Client: My target is chorismate mutase from Actinomycetes: MNATQSGDRTAAPAKTGTTDRTGARTDEAATEITDARERIDDLDTRIISLVEERMAVSARIQQARIASGGRRVNLSREMEILARYRDHLGRPGTTLAMTLLELSRGRV

My starting minibinder is: MSLEELKKLIKRFDPENADEVVDDIEVLPIKVGSLEAYLIRYRLKSGKPKALQVFVLEMGGSIIILGQLIPPDFTDDEVENFVKNLAKLLED

Structure prediction before any mutation:
Amino acid sequence: MNATQSGDRTAAPAKTGTTDRTGARTDEAATEITDARERIDDLDTRIISLVEERMAVSARIQQARIASGGRRVNLSREMEILARYRDHLGRPGTTLAMTLLELSRGRV
Amino acid sequence: MSLEELKKLIKRFDPENADEVVDDIEVLPIKVGSLEAYLIRYRLKSGKPKALQVFVLEMGGSIIILGQLIPPDFTDDEVENFVKNLAKLLED
């Protein structure tokens, strides 16, 4: 009785290591949740990458505006962005867009 | 808002310049409906003017504070109009 069977971690849905990370009560549900969590992690990686790209593009736009003698920030354009996010995602979308705008210009 | 609170907000949202801020800090509260906003204007020791827009939001029973540095040459009216339009996107 000296060996922990590794199957406990793969065969039992409520036993992925020392904690039940799925909350599921069947093997089928635990597998489905685990697969979906992997998809969510991939989506979050892609979302983060897109946000970083957006920040880089925004920085180039800000530099172009400054070089032309304009203001670094265009409030009319920011309102368009906020409205677009609200239109697709509701009120939480407005808040998300506010955060994206902060990330793009909160350092200067 | 106290000078201490203002310095904390500036340090949070303009950390690269926080040690250079002159203590003469101006605040314009802009409240539209349930949206609470503040326009904070300050200068660096170099004389460079700065402007920080702060929004206090309620989300899921929590308070969220967002801040955005903006060009200091925006007028109070331009900022107030932006806050009014933002408030519409946060109601309904």

How does it sit?

Consultant: Every structure and binding effect here is computed, not measured. The binder's third helix lays F82, L86 and L89 against a patch including target L75, M79, L82 and M98. Its third and fourth strands also cover M98, while binder D73 and E78 form salt bridges with target R71. We compare each variant with the reference, the best design so far, from which it is made.

Client: Is the F74Y variant a stronger binder than the start, or a weaker one?

Consultant: Stronger, as predicted, so it becomes the reference. This loop ring still rests against target R71 and L75, giving up V73 but adding a hydrogen bond to the L75 backbone. Tyrosine's hydroxyl probably helps anchor the loop.

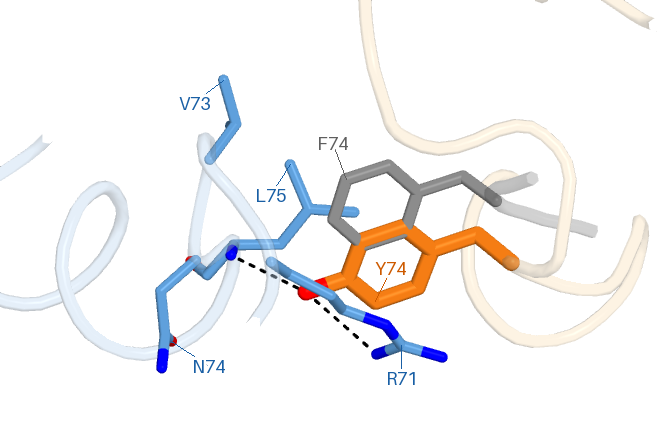
F74Y near target R71, V73 and L75, with the old side chain gray, the new orange and target residues blue. Here and below, any dashes link polar atoms that lie close in one sampled model; a bond that most other predictions lack is treated as absent in the text.

Client: Is M59E harmful or helpful to the complex?

Consultant: Neither; it is predicted to be roughly neutral, and M59 stays. On the third strand, glutamate keeps methionine's contact with target T95, hydrogen-bonds to it and pairs with target R91. The cost of stripping water from the charge may cancel those gains.

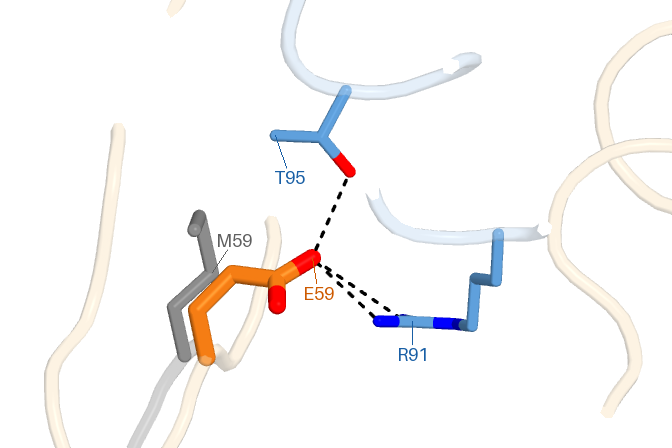
M59E beside target R91 and T95.

Client: Does L86H with L89Y leave binding unchanged?

Consultant: No, predicted binding falls sharply, with no reliable placement of the binder. These helix leucines cover target L82, A83, T94 and M98. More polar rings may fit that largely greasy surface poorly, though neither substitution is isolated.

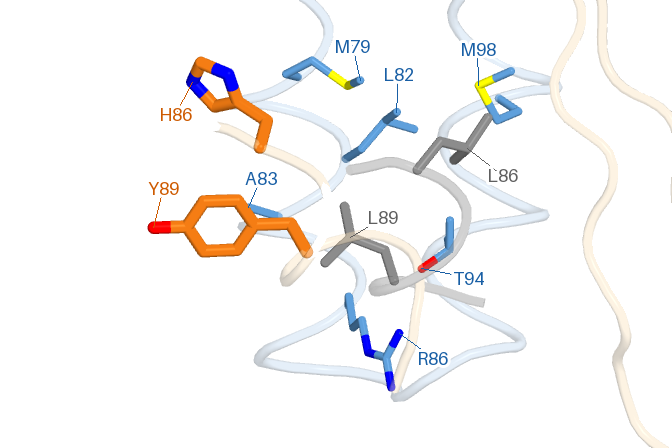
L86H and L89Y among target L82, A83, T94 and M98.

Client: Do D73Q and N85F make a stronger or weaker binder?

Consultant: A far weaker one in the prediction, and its position is uncertain. Glutamine removes the loop charge that pairs with target R71, while phenylalanine adds bulk where the helix meets target M79. Either could be responsible.

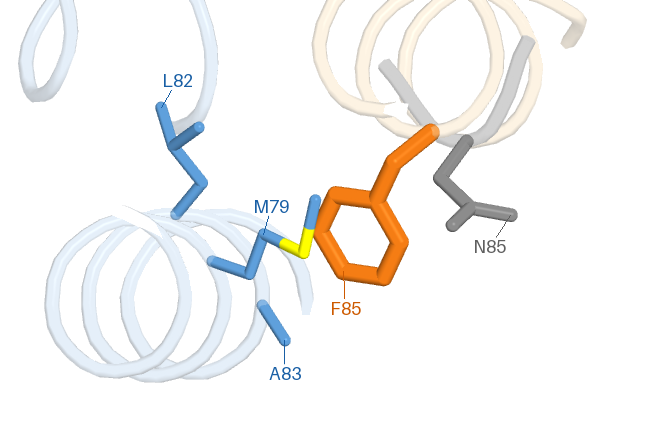
N85F near target M79, L82 and A83.

Client: Are E91D and D92Y harmful or helpful?

Consultant: Harmful, as modelled. At the binder's tail, D91 replaces a backbone hydrogen bond to target R86 with a salt bridge, but Y92 only grazes target R91, where aspartate forms a salt bridge. Binder L86 also loses target L82. The losses appear to outweigh the gain.

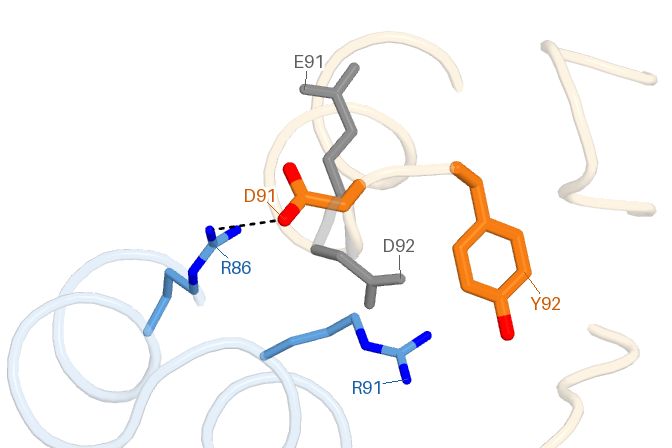
E91D and D92Y beside target R86 and R91.

Client: Does I70K with F82Q leave binding unchanged?

Consultant: No, expected binding drops steeply, and no dependable complex emerges. Binder I70 hardly meets the target, whereas F82 nestles against target L75, M79 and L82. Losing that ring is the likelier cause, but the lysine could contribute.

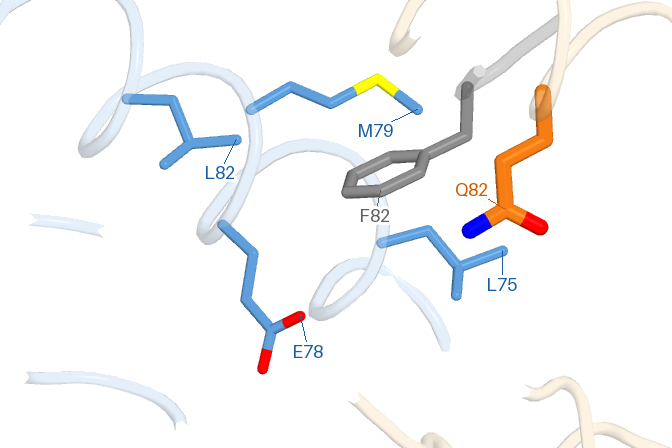
F82Q facing target L75, M79 and L82.

Client: Which describes D73R with F82L, stronger or weaker?

Consultant: Much weaker by prediction, with the docking unresolved. Arginine puts a positive charge where aspartate pairs with target R71, and leucine offers the hydrophobic patch less surface than phenylalanine. Both are plausible costs.

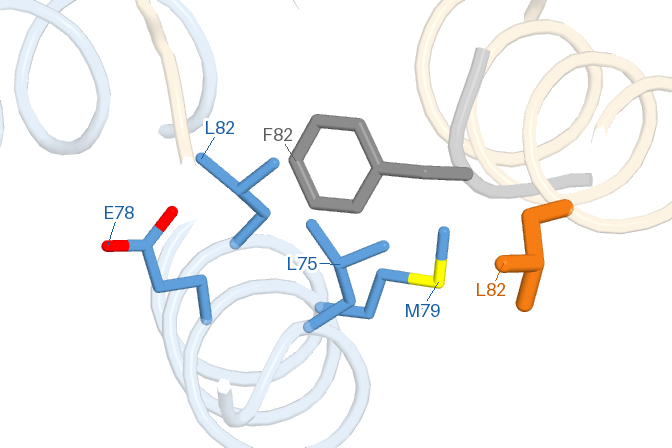
F82L facing target L75, M79 and L82.

Client: Do F13R and K88W harm or help?

Consultant: They harm the modelled complex. In the first helix, F13 brushes target E102, while arginine finds no lasting partner. Binder position 88 only skims target R86 either way. Elsewhere, contacts come and go, including a lost hydrogen bond from binder Q68 to target E78, but none clearly explains the result.

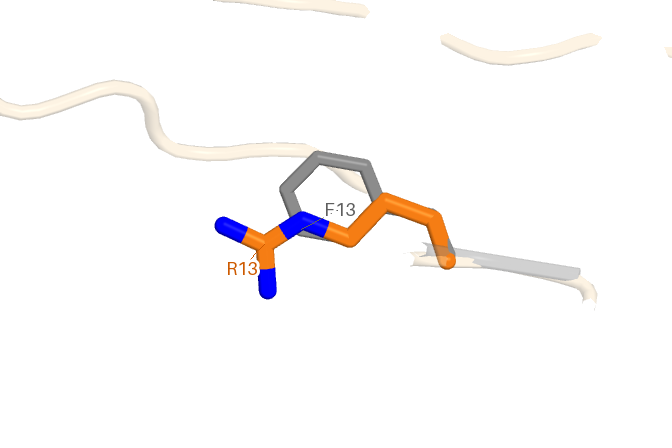
F13R, with the old binder laid onto the new pose and no target residue close enough to draw.

Client: Is binding unchanged by Y74F with N85H?

Consultant: No, computed binding goes far down, leaving no trustworthy arrangement. Phenylalanine lacks the hydroxyl that bonds to the backbone of target L75, and histidine alters the helix's contact with target M79. Their effects cannot be separated here.

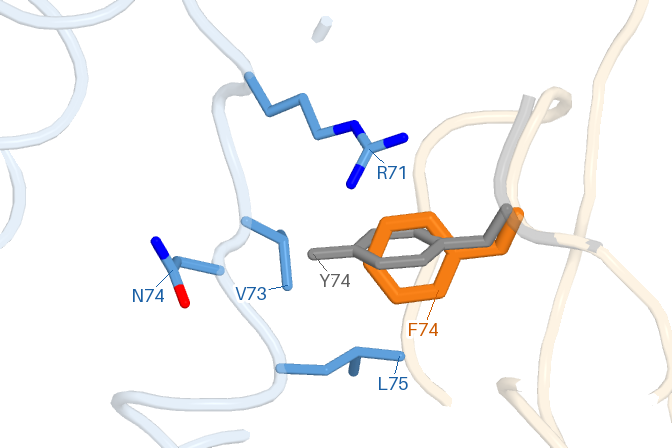
Y74F, laid onto the earlier design's pose, near target R71, V73 and L75.

Client: Is the variant with G67H and L86W stronger or weaker?

Consultant: Far weaker, the prediction says, with no settled binding position. In the fourth strand, G67 bonds through its backbone to target E102 and R105, while binder L86 meets target L82 and M98. Both substitutions add bulk, so crowding is a reasonable guess.

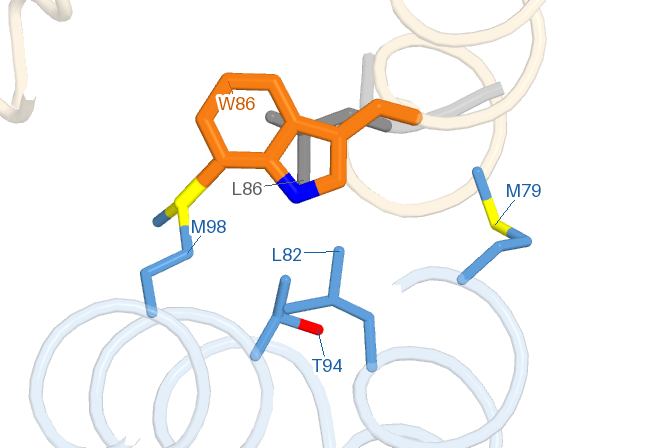
L86W among target M79, L82, T94 and M98.

Client: Are L66R and Q68R harmful or helpful?

Consultant: Helpful in the model, and both join Y74 in the reference. On the fourth strand, R66 keeps leucine's packing against target M98 and E102, adding a salt bridge to E102 and a hydrogen bond to T99. R68 turns glutamine's hydrogen bond with target E78 into a salt bridge. Together they seem to suit these acidic sites, despite some lost contacts nearby.

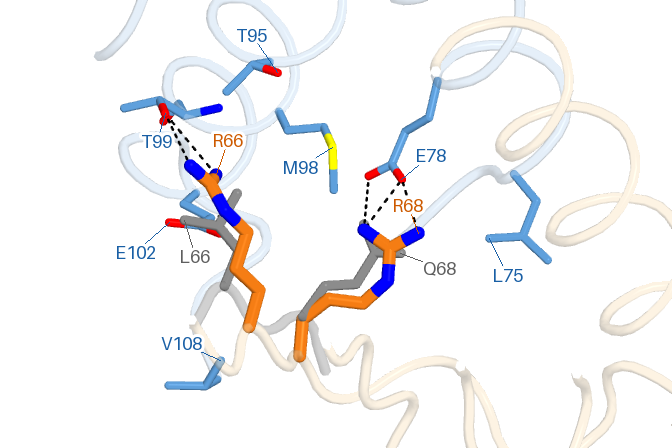
L66R and Q68R near target E78, M98, T99 and E102.

Client: Does Y74F alone leave binding unchanged?

Consultant: No, predicted binding falls a long way. The ring still lies against target R71 and L75, but hydrogen bonds to R71 and the backbones of V73 and L75 disappear. Since only the hydroxyl is removed, packing alone seems a poor replacement for those bonds.

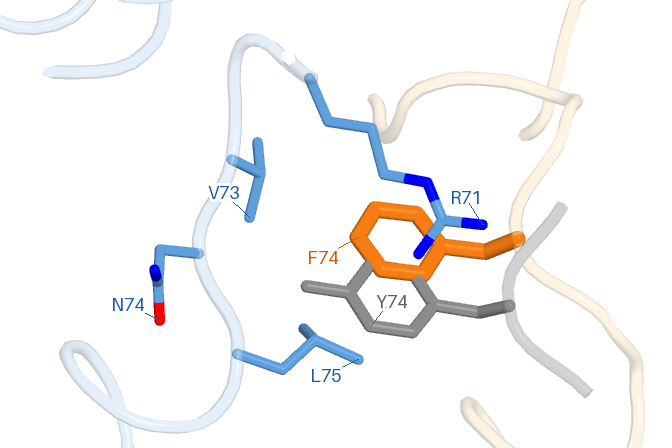
Y74F beside target R71, V73 and L75.

Client: And Y74F with F82N: stronger or weaker?

Consultant: Much weaker, as computed, and the binder cannot be placed with confidence. Besides losing the hydroxyl, it trades the ring against target L75, M79 and L82 for a small amide. Y74F is already costly alone, so asparagine's share is unclear.

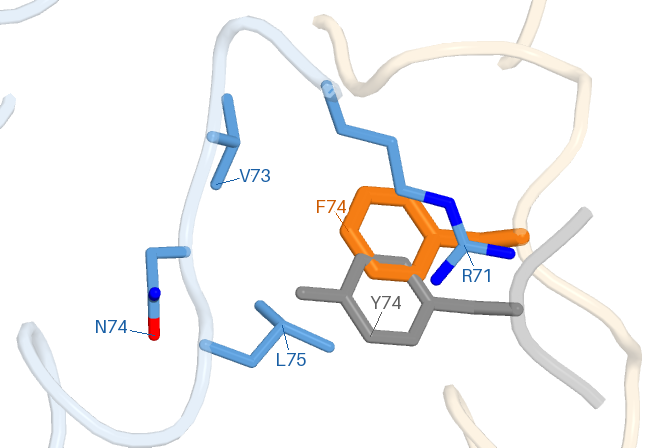
Y74F near target R71, V73, N74 and L75.

Client: Do I64E and P71D harm or help the complex?

Consultant: They are predicted to help, and both enter the reference. In the binder's loop, proline rests against target R71 and V73; aspartate touches R71 and R72 and hydrogen-bonds to the backbones of R72 and V73. A small acid plausibly suits this arginine-rich stretch. Binder position 64 has no persistent target contact either way, but could contribute indirectly.

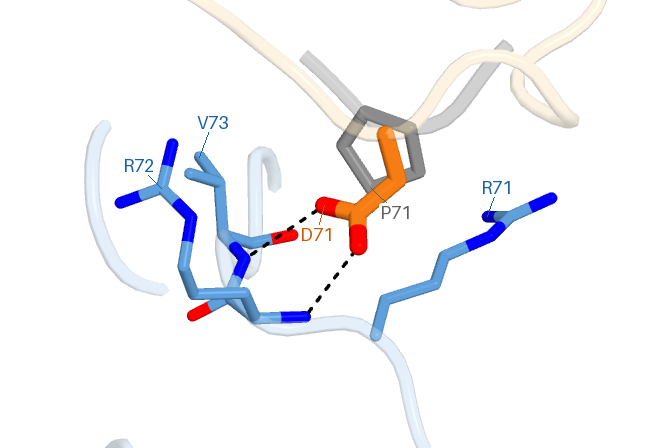
P71D beside target R71, R72 and V73.

Client: Does F82L with L90Y leave binding unchanged?

Consultant: No, modelled binding declines greatly. Leucine at binder position 82 keeps target L75 and M79 but no longer reaches target L82. At the helix's end, Y90 gains contacts with target M98 and T95, while binder R66 loses its bond to T95. New contacts need not repay those lost.

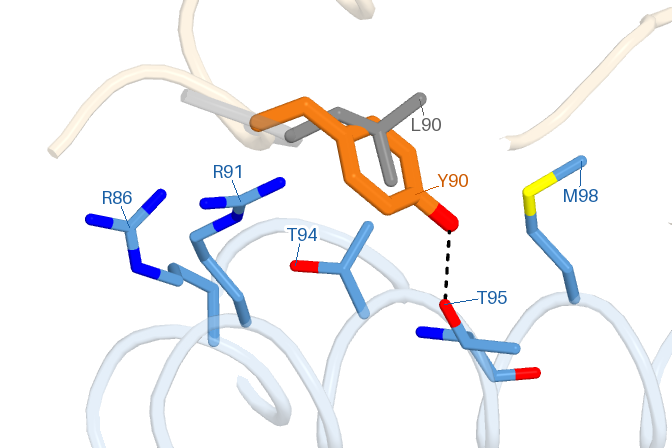
L90Y near target R91, T94, T95 and M98.

Client: Do R66E and L86I give a stronger or weaker binder?

Consultant: A far weaker one is expected. E66 keeps the hydrogen bond to target T99, loses the one to T95 and brings a negative charge near E102, suggesting repulsion. I86 retains target M98 and adds L82.

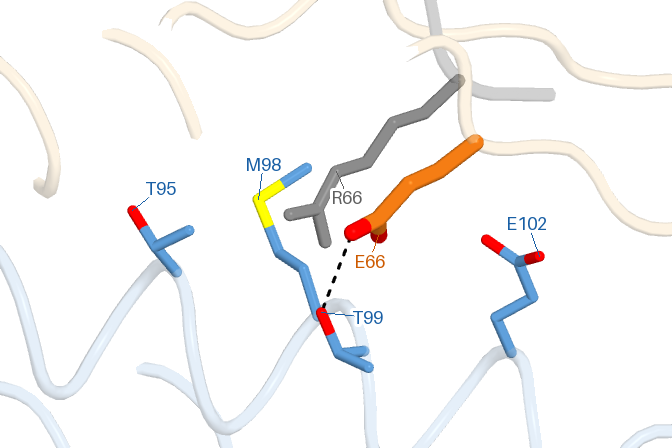
R66E near target T95, T99 and E102.

Client: Is L86I by itself harmful or helpful?

Consultant: Harmful, by prediction. Here the side chain leaves target M98 for M79 and L82; isoleucine's branching near the backbone may suit this helix less well. The loss is smaller than with R66E included, implying that the charge reversal carries its own cost.

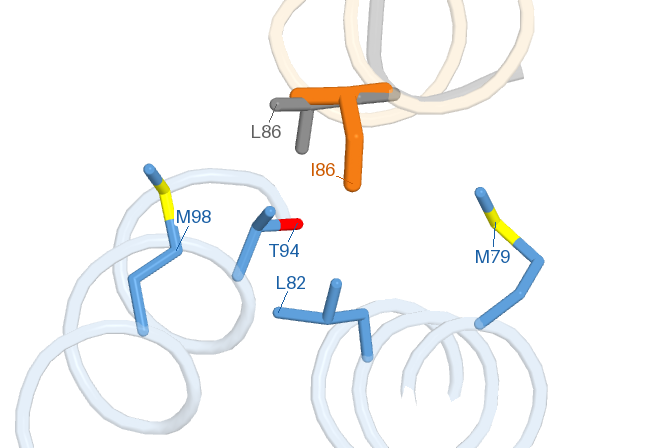
L86I among target M79, L82 and M98.

Client: Do E78W and E91R leave binding unchanged?

Consultant: No, predicted binding drops heavily. Binder W78 touches target L75 but gives up glutamate's salt bridge with target R71. The new tail arginine loses a backbone bond to target R86 and only brushes target R91. Removing acids near these target arginines is probably unfavorable.

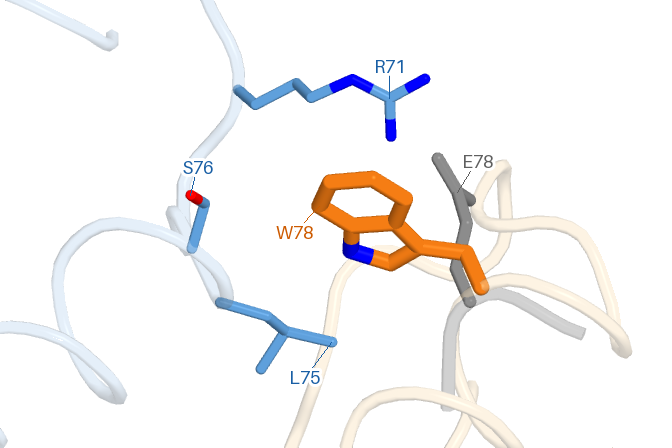
E78W beside target R71, L75 and S76.

Client: Which design is best overall?

Consultant: The one carrying I64E, L66R, Q68R, P71D and F74Y, predicted to bind far better than the start, with a confidently modelled interface: MSLEELKKLIKRFDPENADEVVDDIEVLPIKVGSLEAYLIRYRLKSGKPKALQVFVLEMGGSIEIRGRLIDPDYTDDEVENFVKNLAKLLED

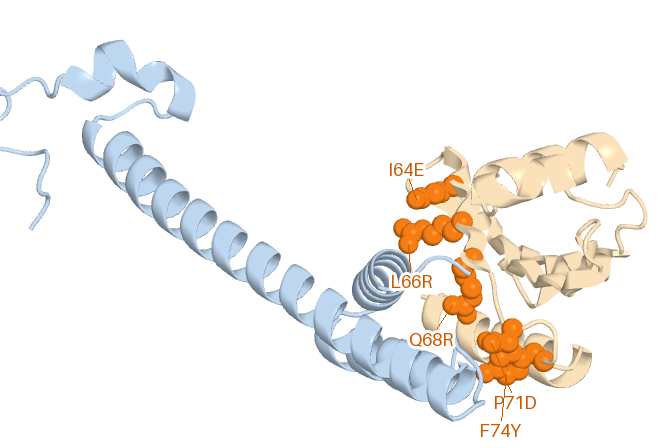
The final complex, with the target pale blue, the binder pale orange and side chains that differ from the start as orange spheres.

Client: What does this target want from a binder?

Consultant: The predictions favor three features. First come hydrogen bonds and acids facing target R71 through L75: tyrosine at binder position 74, the best-isolated gain, alongside D71, D73 and E78. Next are arginines at binder positions 66 and 68, favored as a pair, which finally bond to target T95, T99 and E78. Last is a hydrophobic helix face, binder F82, L86 and L89, fitted against target L75, M79, L82 and M98.

They disfavor removing the tyrosine hydroxyl, placing an acid beside target E102, or even swapping binder L86 for isoleucine. Shrinking binder F82 and removing the acids that pair with target arginines also look costly, though that evidence comes only from combined substitutions.